Designing a minibinder against an FMN-binding domain protein

Our target is an FMN-binding domain-containing protein from Prolixibacteraceae, and the sequence may cover just one of its domains. The site we are looking at is a helix face, with a tryptophan set among acidic and polar residues, together with the loops and strand nearby.

Here is the target: MKKLFLFSFLFTALASFGNGIPDDLPRQVSRELKKQFGKNEVVLAEENNAALPDKTGQFFRILSDSDSTTEGYLHYGRVKTCRAGGCALPGGNDSGTDSEYFDYLIVFGTDASVQAVKIYNYQASYGHEIAARGWLKQFRDFTTDDTLDVGKNIDGISGATVSVHAITDDVQWKTQLLKEMILSER

And here is the starting binder, 69 residues long: MREMFEAFVREMQKETGVSREELERLYEEKMRGVEDPREQRRLLLKIFMEYVDNSRALYEAMQALLAVR

Predicted starting complex, target first:
């Protein structure tokens, strides 16, 4: 079999374009994209670039439905909310570290600026307050030209310290990672 | 070239117990024939991510590698 057959295999991600949004993503993704892009229909293409070695979620390219122009990017992933001492505490097997997490998305502009952050599946004992829309708006317009600092440009939340740091650190990391991928394409 | 290796070792040793000898072997294996610093950083971060999933540690490692000329 020729290399063309293997190259053909690389397009399997495009087969998930039922309504332009992969079926395994939460419905909130469609809602957020409609909010960000309005009447302009968009589709998501998985971003499987070797420059994005992401193990906690998936990057997508947001494409205009009409001409496939890149309109932005999206990351959907899982964040662990482990306390100091890690998720794997001695003797704590059943209520183990893998049960404390949340799923969230970031919408990015074409310059890797943060446009929106939304939480979808909060599975931890503390920190539900970070799902508040007003608090999450603090991430808007973040770019890698700046840093995110809890207690400086991101408000702390009493009783939610682990989750506030967890999402803040992950937004910062994912934004940096995306920026490096965009730079590599030039 | 040596600065990139030392930054990689320093960041890996903050987070893991992997020996300097093993880190040197991984570095030499992955960096063979790679002269572009941007590509060197990508490959080193891929190695780092095999050991670490902590977002702050990953961010700090990337910043340390970006600081290397």

Every structure and outcome that follows is a computer prediction, and none is a laboratory measurement.

At the outset, the binder's fourth helix lies along the target helix from D169 to E180, while its third reaches the target loop around P53. We call the best design so far the reference, and each variant makes its changes to that binder.

Variant 1. We begin with M49H/R56Q/L58V. Binder M49 rests on target P53, R56 forms a salt bridge with target D169, and L58 leans on target W173. The modeled complex suggests that these changes greatly loosen binding compared with the reference. No reliable binding arrangement emerges. Altering two hydrophobic contacts while removing a charge pair may be too much, though we cannot divide the blame.

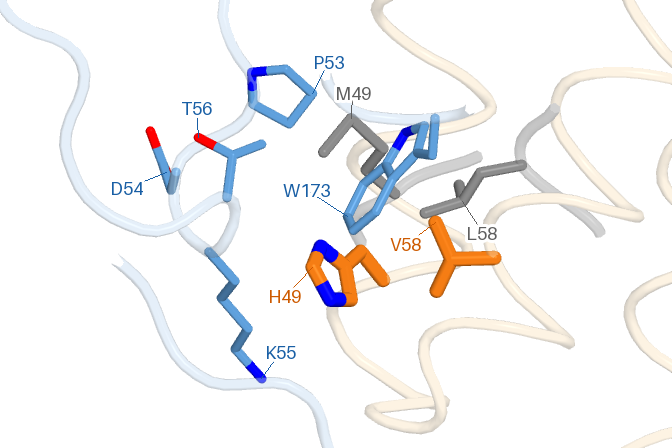
M49H and L58V near target P53 and W173, with old side chains gray, new ones orange and target residues blue. Each close-up shows one of several predicted models, with close polar atoms joined by dashes; the text goes by what most predictions agree on, which may be fewer bonds.

Variant 2. M49Q/E50D changes neighbors on the third helix: M49, against target P53, and E50, paired with target K55. Relative to the reference, the predicted association is much weaker. The binder's placement becomes uncertain, perhaps because glutamine is a more polar partner for proline, or because aspartate has less reach.

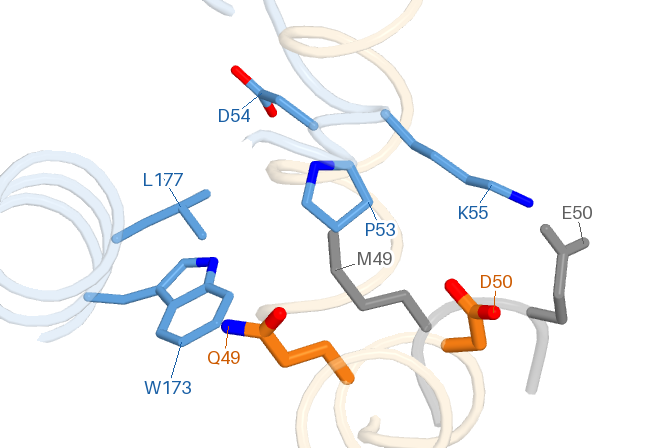
M49Q/E50D overlaid on the reference pose, near target P53 and K55.

Variant 3. Now take E50D alone, which keeps the charge facing target K55 but shortens the side chain by one carbon. This likely makes a far looser binder than the reference. With no dependable pose to inspect, we can only infer that reach matters here. This change could by itself account for the previous result.

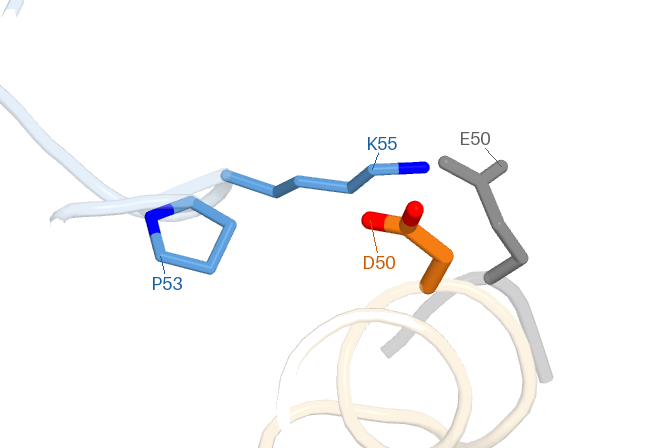
E50D overlaid on the reference pose, beside target K55.

Variant 4. R38S replaces a third-helix arginine that hydrogen-bonds to the backbone of target L183 and touches S184. The model suggests much looser binding than for the reference. It offers no clear docking position, and serine is presumably too short to keep those contacts at the edge of the site.

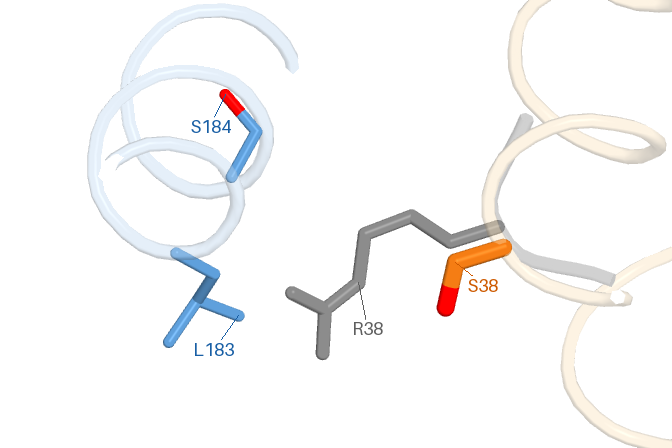
R38S overlaid on the reference pose, with target L183 and S184.

Variant 5. K46H/M62I involves both contacting helices. Binder K46 lies against target P53, and M62 spans target W173, Q176 and E180. Against the reference, the pair sharply weakens the computed association. The new contacts cannot be read reliably. Both changes trade a long, flexible side chain for a stiffer one, and either might spoil the fit.

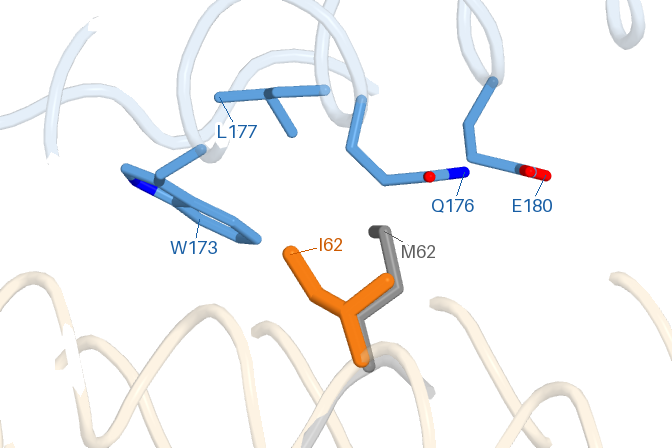
M62I overlaid on the reference pose, with target W173, Q176 and E180.

Variant 6. Y59Q/Q63R/L66F runs along the fourth helix. Y59 covers target Q172, W173 and Q176, Q63 hydrogen-bonds to target Q176, and L66 meets target E180. We expect a far looser binder than the reference. No convincing complex forms in the prediction. Losing the broad tyrosine ring is a plausible cause, but so is the added bulk at the other positions.

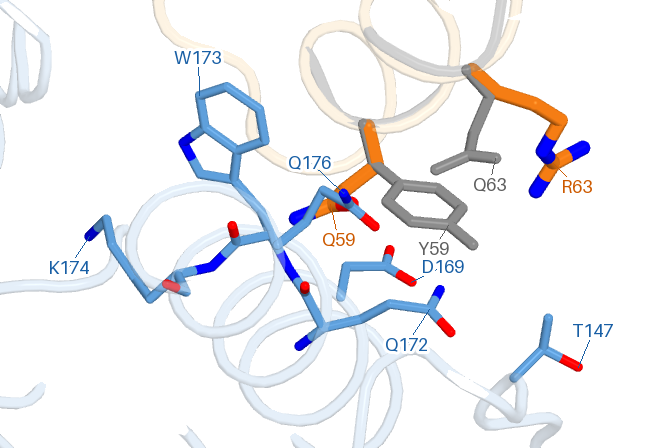
Y59Q and Q63R overlaid on the reference pose, near target Q172, W173 and Q176.

Variant 7. L45I alters a third-helix leucine that has no consistent contact with the target. The modeled complex suggests that this tightens binding compared with the reference. I45 now touches target W173, and binder R38 gains packing against target L183. Moving the side chain's branch probably brings its hydrophobic surface closer to the tryptophan. We carry L45I forward in the new reference.

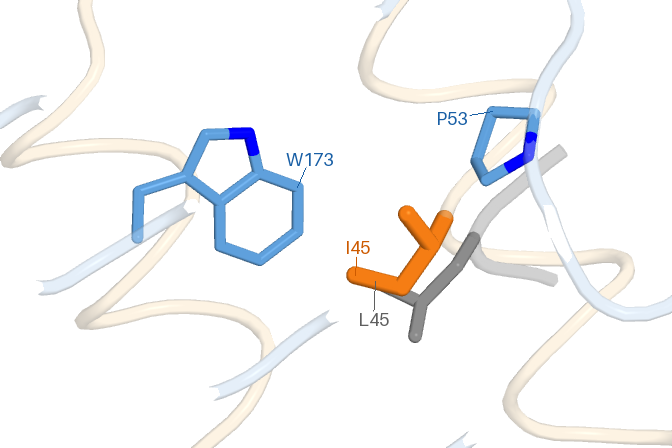
L45I with target P53 and W173.

Variant 8. In D53Y/L58M, the binder's loop residue D53 starts out in a salt bridge with target K80, and L58 sits against target W173. Relative to the reference, the predicted association weakens greatly. Y53 rests on target T56 instead, and although M58 still meets W173, binder I45 and S55 both lose contact with it. The missing charge pair and the disturbed packing may both contribute.

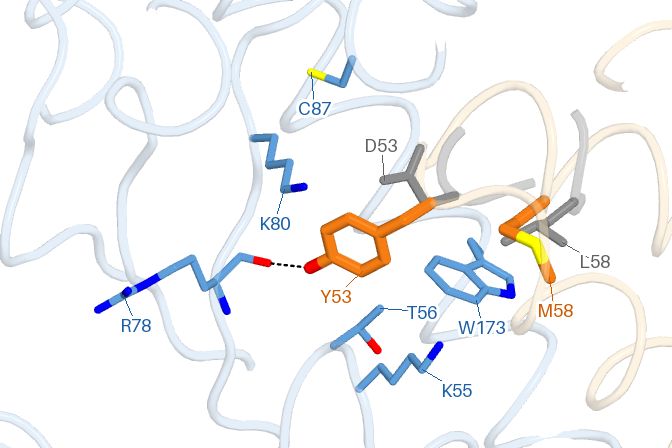
D53Y/L58M with target T56, K80 and W173.

Variant 9. Next is E50F/L58I. In the current reference, E50 only grazes target K55, while L58 contacts target W173. The changes likely make the binder much looser. Its position is unresolved. So faint a contact at E50 explains little, but an exposed phenylalanine or a branched isoleucine in the fourth helix could be unfavorable.

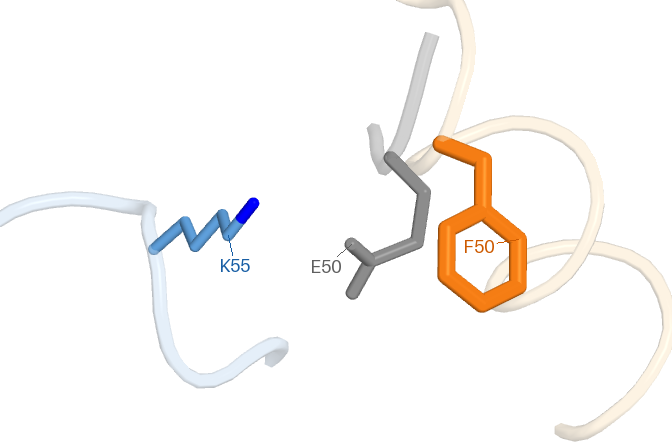
E50F overlaid on the reference pose, beside target K55.

Variant 10. G17S adds a small side chain in a binder loop that makes no lasting target contact. The model suggests that binding loosens greatly compared with the reference. No trustworthy pose appears, and interface contacts do not explain why. Glycine may allow a backbone turn that the binder's fold needs.

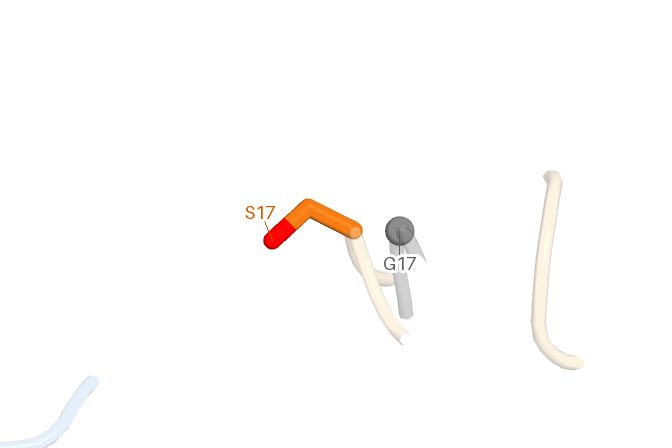
G17S overlaid on the reference pose, with no target residue close enough to draw.

Variant 11. D53R reverses the charge of the aspartate paired with target K80. Against the reference, the computed association is far weaker. The binder finds no well-defined position. Because this change stands alone, it points directly to position 53, where arginine would lose the salt bridge and might repel the lysine.

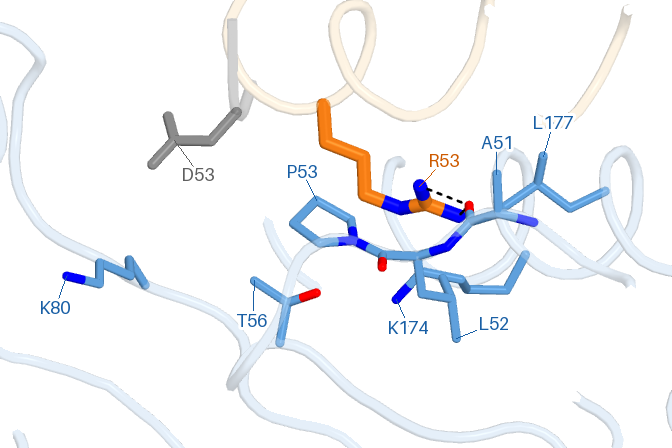
D53R with target residues including P53, T56 and K80.

Variant 12. Q40E/L58Q changes a third-helix glutamine with no regular target contact, along with the leucine on target W173. The prediction is a tighter binder than the reference. Q58 keeps the packing and adds a hydrogen bond to W173, while E40 stays out of contact. Binder R41 gains a salt bridge to target E180, and R38 stops packing against target L183 and S184. Glutamine plausibly suits tryptophan, which offers both a flat face and a polar NH, though neither change is tested alone. Both go into the reference.

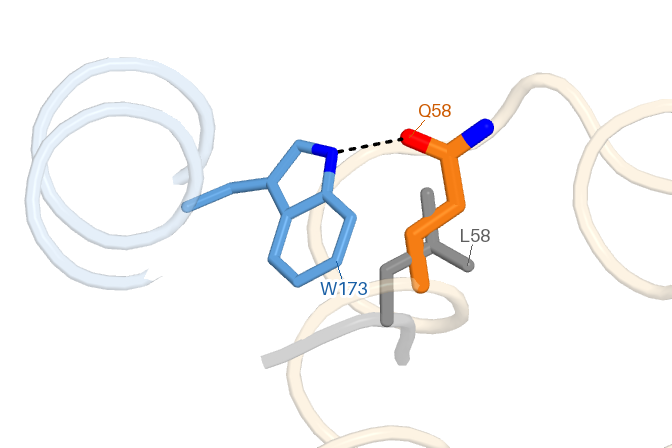
L58Q beside target W173.

Variant 13. Consider R42W/L66G. Binder R42 lies against target A50 and A51, hydrogen-bonding to the A50 backbone, and L66 touches target E180. The modeled complex suggests much looser binding than for the reference. The docking is uncertain. Tryptophan may fail to reproduce arginine's backbone contact, while glycine removes packing surface and tends to destabilize helices.

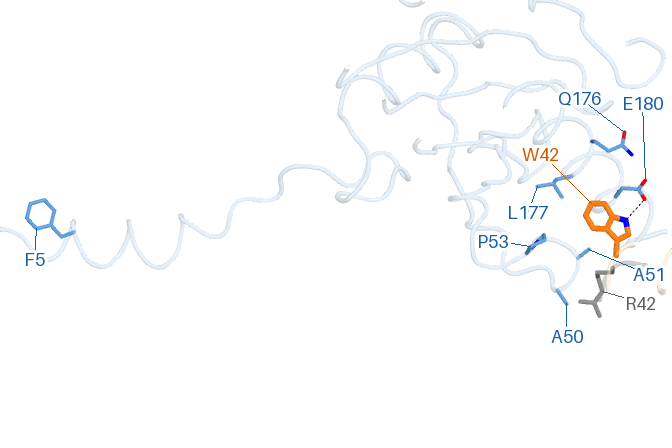
R42W with target residues including A50, A51 and P53.

Variant 14. With E39Q/E50Q/L66M, we change E39, which has no stable target contact, E50, which brushes target K55, and L66, which rests on target E180. Relative to the reference, the predicted association weakens sharply. Q39 and Q50 behave much like their predecessors, while M66 leaves E180 and only skims target Q176. That lost packing, or the removal of two negative charges, may matter, but the contacts hardly explain so large an effect.

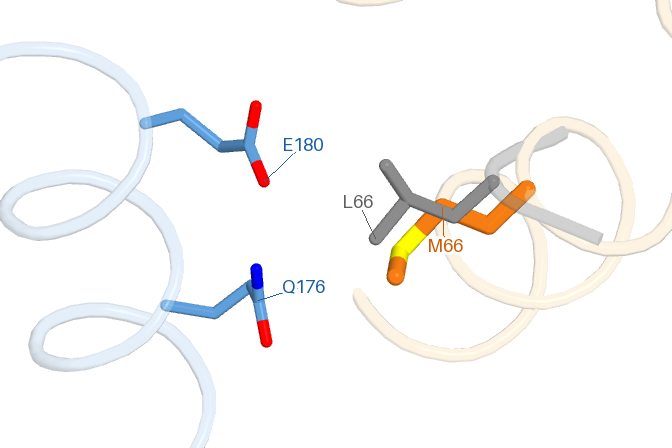
L66M with target Q176 and E180.

Variant 15. M31G/E60N/A61V changes one loop residue and two on the fourth helix, none in sustained contact with the target. This likely makes a tighter binder than the reference. The new residues also stay off the target, but binder M49 gains contact with target K55. The benefit may be indirect, through loop flexibility or helix positioning, and no single change can claim it. We keep all three.

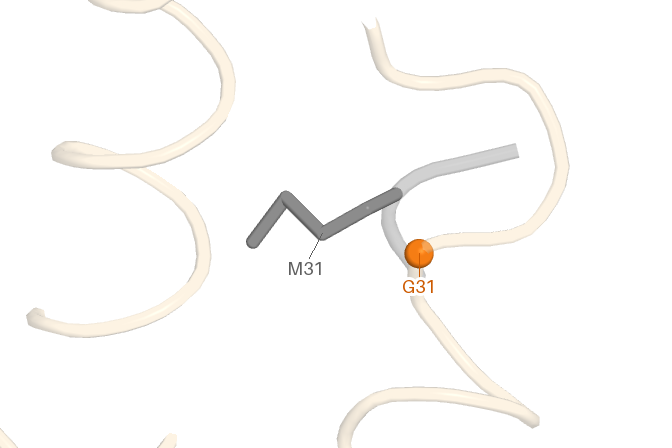
M31G, with no target residue close enough to draw.

That brings us to the best design overall, M31G/Q40E/L45I/L58Q/E60N/A61V. Its interface is confidently modeled, and it is predicted to bind far better than the starting design.

Its sequence is: MREMFEAFVREMQKETGVSREELERLYEEKGRGVEDPREERRLLIKIFMEYVDNSRAQYNVMQALLAVR

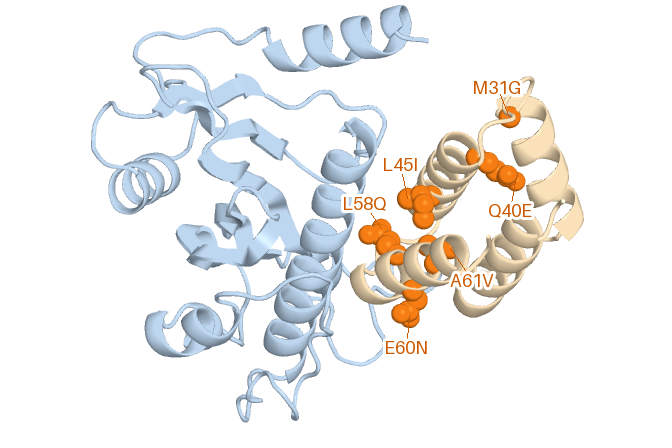
The whole final complex, with the target pale blue, the binder pale orange and side chains that differ from the start as orange spheres.

So what does this target want? The predictions favor surrounding target W173 with binder I45, M49, S55, Q58, Y59 and M62. Isoleucine at 45 is the one gain shown in isolation. At 58, the favored design has a glutamine that both packs and hydrogen-bonds, while valine, methionine and isoleucine appear only in unfavorable combinations.

Around that center, the predictions favor complementary charges: binder D53 with target K80, R56 with D169, and R41 with E180. Binder S55 and Q63 supply hydrogen bonds to target D170 and Q176, L66 rests on target E180, and the long side chains of R42 and M49 cover the target loop from A50 to T56. Much of this rests on modeled contacts and combined changes, so individual contributions remain uncertain.

The clearest things to avoid, in these predictions, are arginine at binder position 53, aspartate at 50, and serine at 17 or 38. Yet G17, R38 and E50 make no firm target contact in the final complex, so be cautious about treating a residue as free to change just because it lies outside the modeled interface.